Substitutions in an antibody Fv modelled against a Fic-like C-terminal domain

The target was a Fic-like C-terminal domain-containing protein (Fic: filamentation induced by cAMP), possibly represented by just one domain. The site spanned helical residues around D66 and L90, a strand at I70 to M72, the loop from P75 to R79, and a loop near the N terminus. All structures and binding effects came from computation rather than measurement.

Target sequence: MIDEVTAVEGAPDVTDQVGTKQGLSKEQVDLLQTCVEEAPITRLMNVAGRSNRTKFRAAVLNPLLDSGLIEMTQPDSPRSPTQKYRLTALGKQILAKNKG

Starting Fv: VH: QVQLQQPGAELVKPGASVKLSCKASGYYAEYLHLHWVKQRPGHGLEWIGEIDLSSGGTNYNEKIQKKATLTADKSSSTAFMQLSSLTSEDSAVYYCAREVQKTVFLVWGAGTTVTVSS VL: DILLTQSPAILSVSPGERVSFSCRASQSVDESLHWYQQRTNGSPRLLIKYIDELQSGIPSRFSGSGSGTDFTLSINSVESEDIANYYCQQGKNGLITFGSGTKLEIK

The predicted pose of the binder on its target:
Amino acid sequence: MIDEVTAVEGAPDVTDQVGTKQGLSKEQVDLLQTCVEEAPITRLMNVAGRSNRTKFRAAVLNPLLDSGLIEMTQPDSPRSPTQKYRLTALGKQILAKNKG
Amino acid sequence: QVQLQQPGAELVKPGASVKLSCKASGYYAEYLHLHWVKQRPGHGLEWIGEIDLSSGGTNYNEKIQKKATLTADKSSSTAFMQLSSLTSEDSAVYYCAREVQKTVFLVWGAGTTVTVSS
Amino acid sequence: DILLTQSPAILSVSPGERVSFSCRASQSVDESLHWYQQRTNGSPRLLIKYIDELQSGIPSRFSGSGSGTDFTLSINSVESEDIANYYCQQGKNGLITFGSGTKLEIK
């Protein structure tokens, strides 16, 4: 079982040896932690405290998808009402290093 | 941030083999999933196959004759494609590309131009 | 076997005109339809993913539409930098197919 406490503790300071541009924001860490188990967009929006679906997709969700940190469970149908999001292998590695 | 580095050109003789490289750079590059795409002069794009740099797992386009063998070196974040038994039909630019969201190719290498000439 | 047929092979328009590129799939690709631009001697560049999602950094004059088997890429006011080949791509079930391409020329 995933230990939630380590993911929430204000996310470790910059885990990236190349600079701050590569670091995860607190919002991104919270969303990645939520995707440890598959999560629908509504849960991600609640975690981020956002209510506008279109803006959330453009400003928050799509950058995570484009970074390759999360993936859709139904990649052929992005707008499926049963769509969920989960960590990729890369996302798991980045989240694990962010906890350390 | 991710960049894909490919050599610019390879000149090879008919019947020979060539091994093309695609070096991924950037944060956590060894976990990327890369695809190879062929483009003959004056033609469109043809998908060859894919490789997961972290596992070495591959998947090939079953609709074309297998010319390619994909391998990876995780420690250097480099994918390789070996093309065998080359003919003039293999003269093309070969791109590598990074997938995101399963089948979207966000980052492309500059391509390697392979010329098969006697 | 999903074939993507792009038509016409060549589009020739004047600067500032609206242009549309057609891509037809031999069977439904769901929403897994993407568009790329390739300038002469350049690599492909992602323009639009999932039919109508404009990629970050792409000018808003580009747009996509369609569903099922018929898809369209549009440029609402063509600029000289848009001279390129344009390709559609599908990825349903992890199988990758590219369209035949349409070349855009500016008169």

Numbering runs sequentially along each chain. Binder residues are marked HC (heavy chain) or LC (light chain), and unmarked residues belong to the target.

The first round tested LC E53N, replacing a CDR-L2 glutamate that formed a salt bridge with R79. For predicted binding to the target, the substitution was beneficial, and it was carried forward. The asparagine only grazed N62, and R79 paired with LC E31 instead, which may have compensated for the lost bridge.

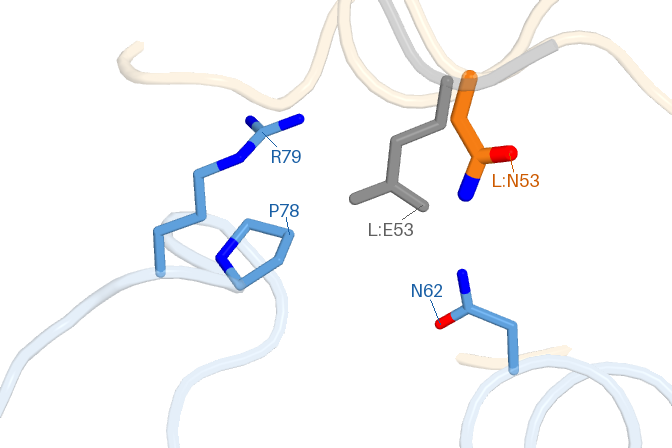
LC E53N beside N62, P78 and R79, with the old side chain gray, the new one orange and target residues blue. Throughout, dashed lines are the polar contacts of just the one model drawn; a bond that most other predictions lack is treated as absent in the text.

LC S32P replaced a CDR-L1 serine that lay against D76 and hydrogen-bonded to it. Next to the best design so far, the variant was predicted to bind worse. Proline kept the contact but could not donate the bond, a likely cost. HC Y27 also lost its contacts with G19 and T20.

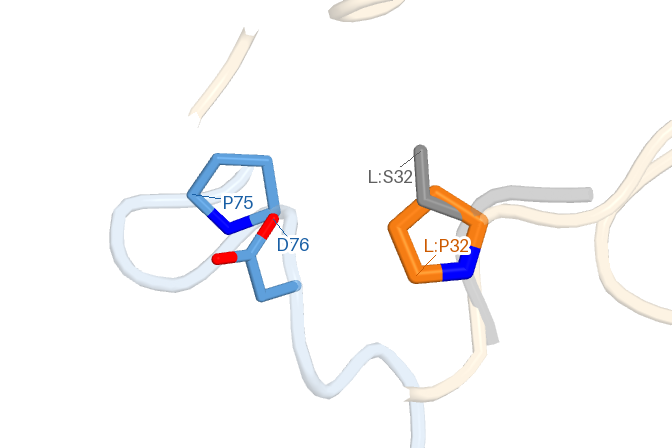
LC S32P with P75 and D76.

The next round combined LC E31L + LC Q55F. In CDR-L1, LC E31 made a backbone-to-backbone hydrogen bond with D76, lay along S77 to R79, and engaged both the backbone and the charge of R79. LC Q55, in CDR-L2, only brushed D66. The pair produced much weaker predicted binding, and no binding mode could be modelled reliably. Removing the acid was a plausible cause, but the substitutions were not separated.

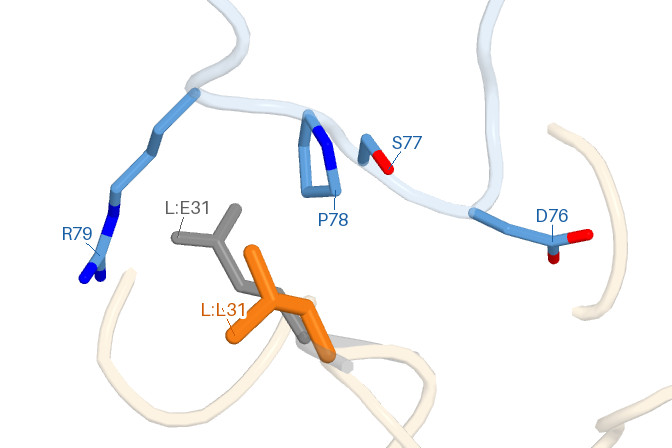
LC E31L with D76, S77, P78 and R79.

LC E31R then reversed the charge of that same R79 partner. The variant was classed as strongly affinity-lowering in the predictions. The binder shifted, and the arginine contacted D76 and hydrogen-bonded to its backbone but left S77 to R79. A positive side chain probably suited the neighborhood of R79 poorly.

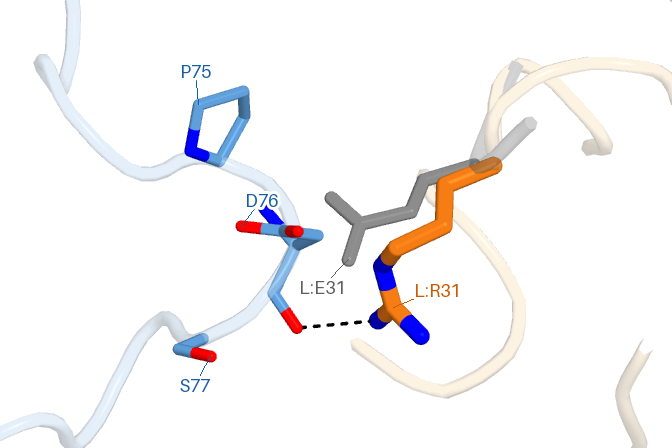
LC E31R with P75, D76 and S77, the old binder overlaid on the new pose.

HC T103W enlarged a CDR-H3 residue that had only a glancing contact with P75. Predicted affinity was compromised. The tryptophan merely skimmed D76, while HC Q101 lost contact with M72, suggesting that the bulk disturbed the loop without finding a surface to cover.

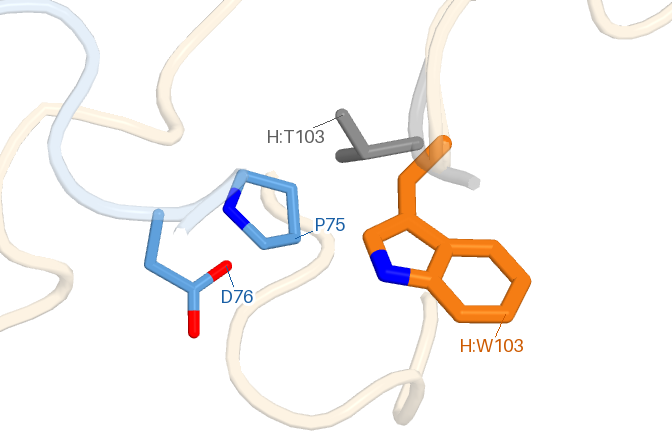
HC T103W with P75 and D76.

HC Y27I + LC V29N altered CDR-H1 and CDR-L1. The tyrosine had rested on G19, T20 and K21, sharing a backbone hydrogen bond with G19, while the valine scarcely reached D76. The outcome was a large predicted loss of binding, with no dependable model of the complex. Either the lost aromatic surface or a disturbed CDR-L1 could have been responsible.

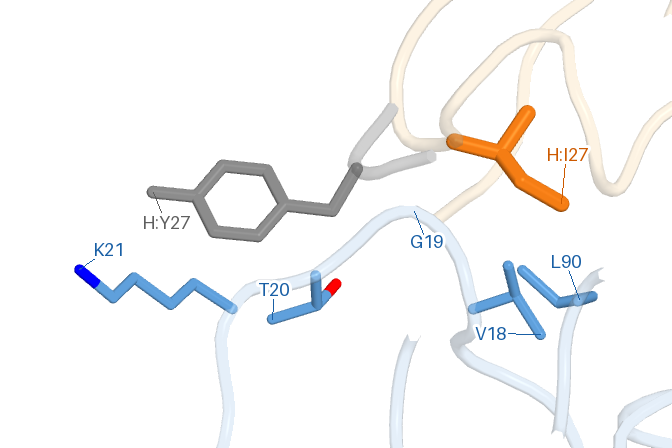
HC Y27I with V18 to K21 and L90, the variant overlaid on the earlier design's pose.

HC Y31P replaced a CDR-H1 tyrosine that lay against L90 and Q93 and hydrogen-bonded to Q93. For predicted binding, this was very harmful, and the binder could not be placed with confidence. Proline lacks both the ring and the hydroxyl, and it may also have distorted the loop.

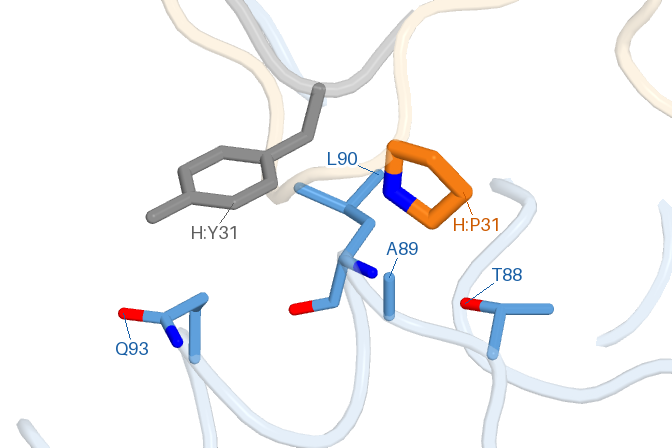
HC Y31P with T88, A89, L90 and Q93, the variant overlaid on the earlier design's pose.

The following round tested HC L106R + LC K92L. The CDR-H3 leucine had made marginal contact with D66, and the CDR-L3 lysine had rested against D76. Compared with the best design so far, the variant was predicted to bind better, and both substitutions were kept. HC R106 formed a salt bridge with D66, which HC V100 now also contacted, and LC L92 stayed against D76. LC D30 traded an unfavorable approach to D76 for a hydrogen bond with S77. Better charge matching probably helped, although neither substitution was tested alone.

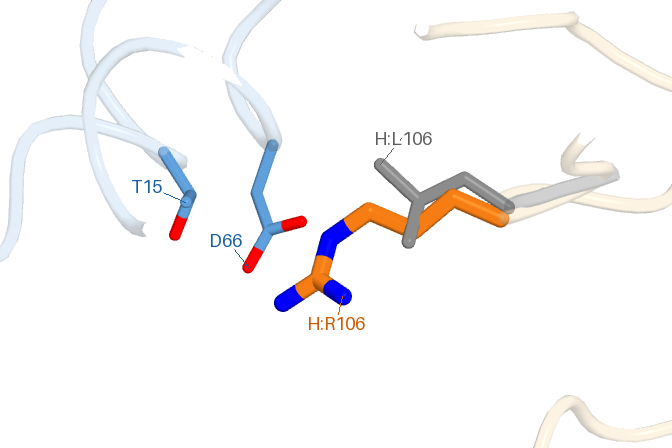
HC L106R with T15 and D66.

LC D30N neutralized the CDR-L1 aspartate that now touched D76 and S77 and hydrogen-bonded to the latter. It produced weaker predicted binding. The asparagine touched only D76, and LC E31 also lost S77. The carboxylate's bond to the serine was apparently worth more than removing a negative charge near D76.

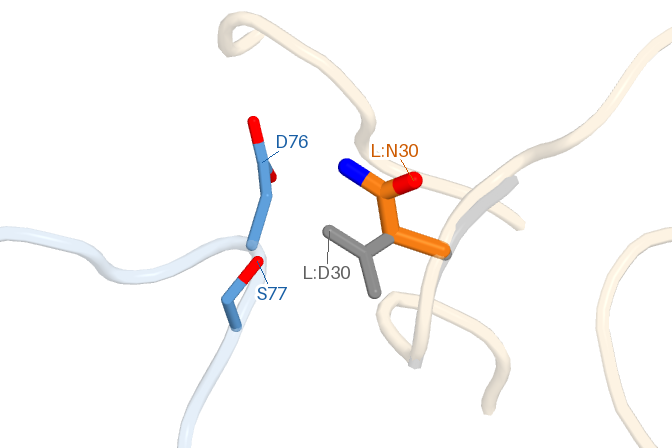
LC D30N with D76 and S77.

HC R106K + LC Y50L changed the arginine paired with D66 and a CDR-L2 tyrosine that covered M72 and P78 and hydrogen-bonded to the P75 backbone. The variant was predicted to be affinity-lowering. The lysine hardly reached D66 despite its charge, and the leucine retained only P78. Either loss could have contributed.

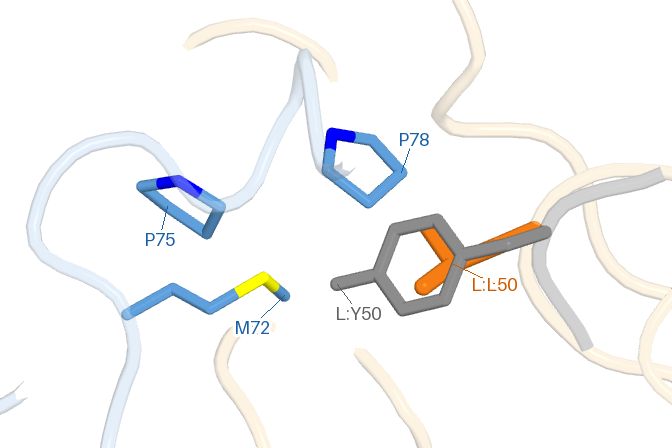
LC Y50L with M72, P75 and P78.

LC N53E restored the original glutamate in place of the asparagine at the edge of N62. Predicted affinity was severely compromised. The glutamate likewise grazed N62 and did not regain R79, while LC D30 left S77 and again sat close to D76. The cost therefore seemed indirect, as the contacts at position 53 did not explain it.

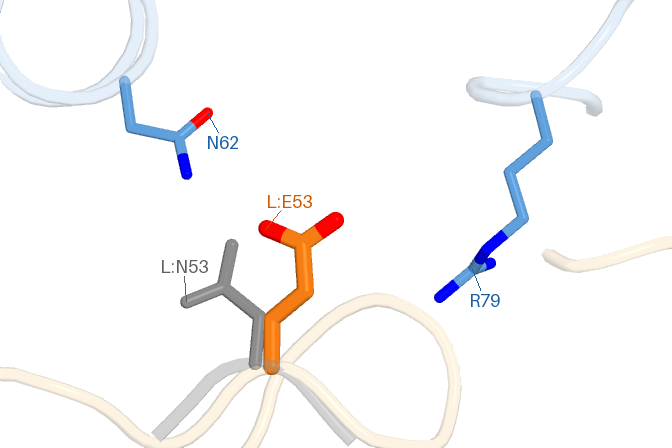
LC N53E with N62 and R79.

LC Y50I changed, on its own, the tyrosine spanning M72, P75 and P78. The result was a large loss of predicted binding. Like leucine, isoleucine kept only P78, which suggested that an aliphatic side chain could not replace the ring's reach and the hydroxyl's hydrogen bond.

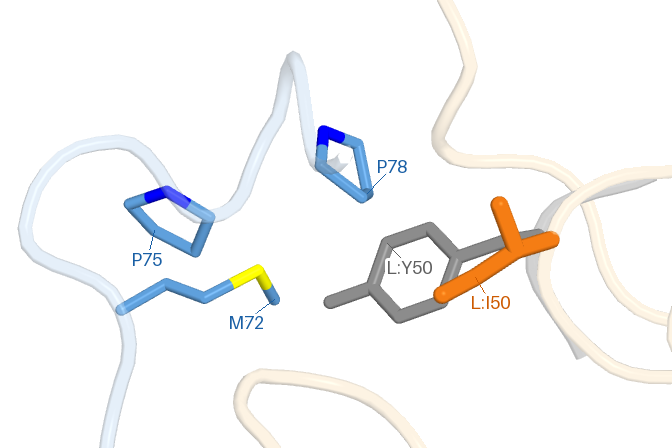
LC Y50I with M72, P75 and P78.

LC D30S + LC G91N replaced the aspartate bonded to S77 and a CDR-L3 glycine on the fringe of D76. For modelled binding, the pair was very harmful. The serine bonded to the D76 backbone instead, and the asparagine remained peripheral. LC E31 lost its S77 contact and its bond to the R79 backbone, and LC S32 lost D76. Release of S77 echoed LC D30N, but replacing the glycine may also have strained the loop.

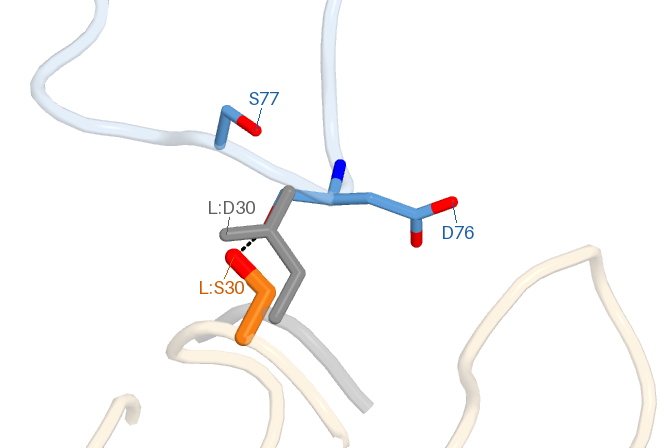
LC D30S with D76 and S77.

HC E99S shortened and neutralized a CDR-H3 residue with no persistent target contact. Next to the best design so far, this variant was expected to bind better, and it was adopted. The serine made no steady contact either, but the pose shifted, and HC Q101 gained hydrogen bonds to the L65 and I70 backbones and a contact with E71. Removing the glutamate may have let the loop settle closer to the strand.

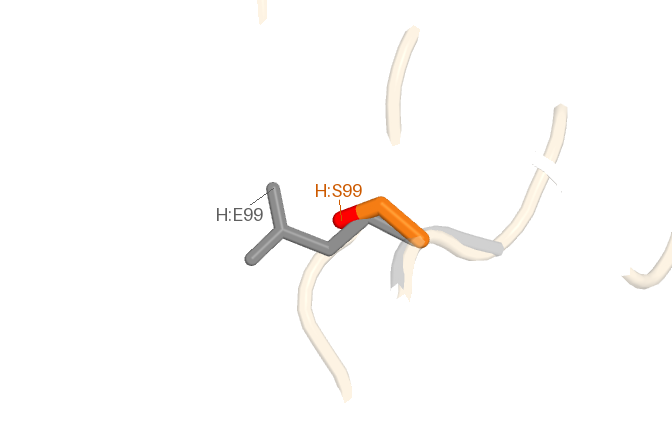
HC E99S, with the old binder overlaid on the new pose and no target residue near enough to draw.

LC N53E was then tested in this background, where the asparagine still only skimmed N62. It left predicted binding essentially unaltered and was not retained. The glutamate stayed marginal, and this time LC D30 kept S77. The effect of position 53 thus appeared to depend on the rest of the interface.

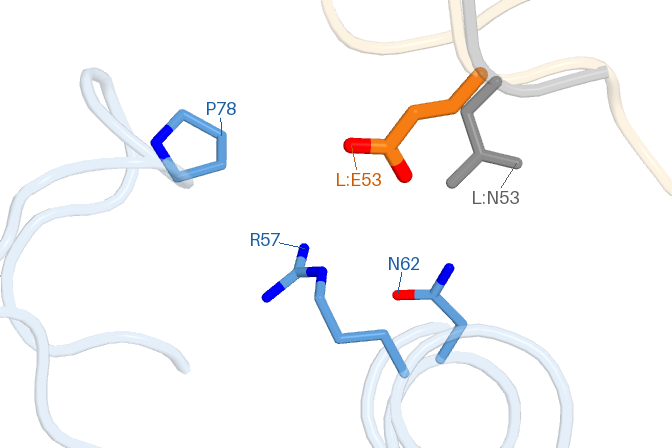
LC N53E with R57, N62 and P78.

The best design overall carried HC E99S + HC L106R + LC E53N + LC K92L. It was predicted to bind far better than the starting Fv, with a confidently modelled interface.

Final Fv: VH: QVQLQQPGAELVKPGASVKLSCKASGYYAEYLHLHWVKQRPGHGLEWIGEIDLSSGGTNYNEKIQKKATLTADKSSSTAFMQLSSLTSEDSAVYYCARSVQKTVFRVWGAGTTVTVSS VL: DILLTQSPAILSVSPGERVSFSCRASQSVDESLHWYQQRTNGSPRLLIKYIDNLQSGIPSRFSGSGSGTDFTLSINSVESEDIANYYCQQGLNGLITFGSGTKLEIK

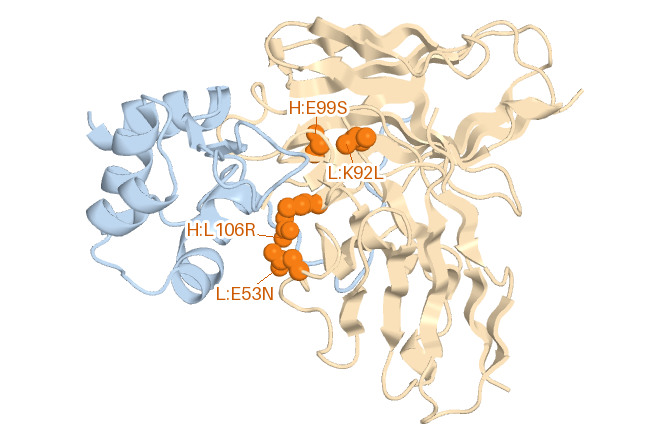
The final complex, with the target pale blue, the binder pale orange and the substituted side chains as orange spheres.

Overall, the predictions favored a binder that held the P75 to R79 loop with acids at LC 30 and LC 31, a small hydrogen-bond donor at LC 32, and a tyrosine at LC 50 reaching M72. At D66 they favored positive partners, LC K49 and HC R106, the latter introduced together with LC L92. In CDR-H3, a small neutral residue at HC 99 accompanied bonding of HC Q101 to the backbones of L65, I70 and M72, while HC Y28 and HC Y31 covered the helix around L90 and Q93. The predictions disfavored proline at HC 31 or LC 32, a positive charge at LC 31, a neutral residue at LC 30, aliphatic replacements for LC Y50, and tryptophan at HC 103. At LC 53, asparagine was the safer choice, although its advantage depended on the background.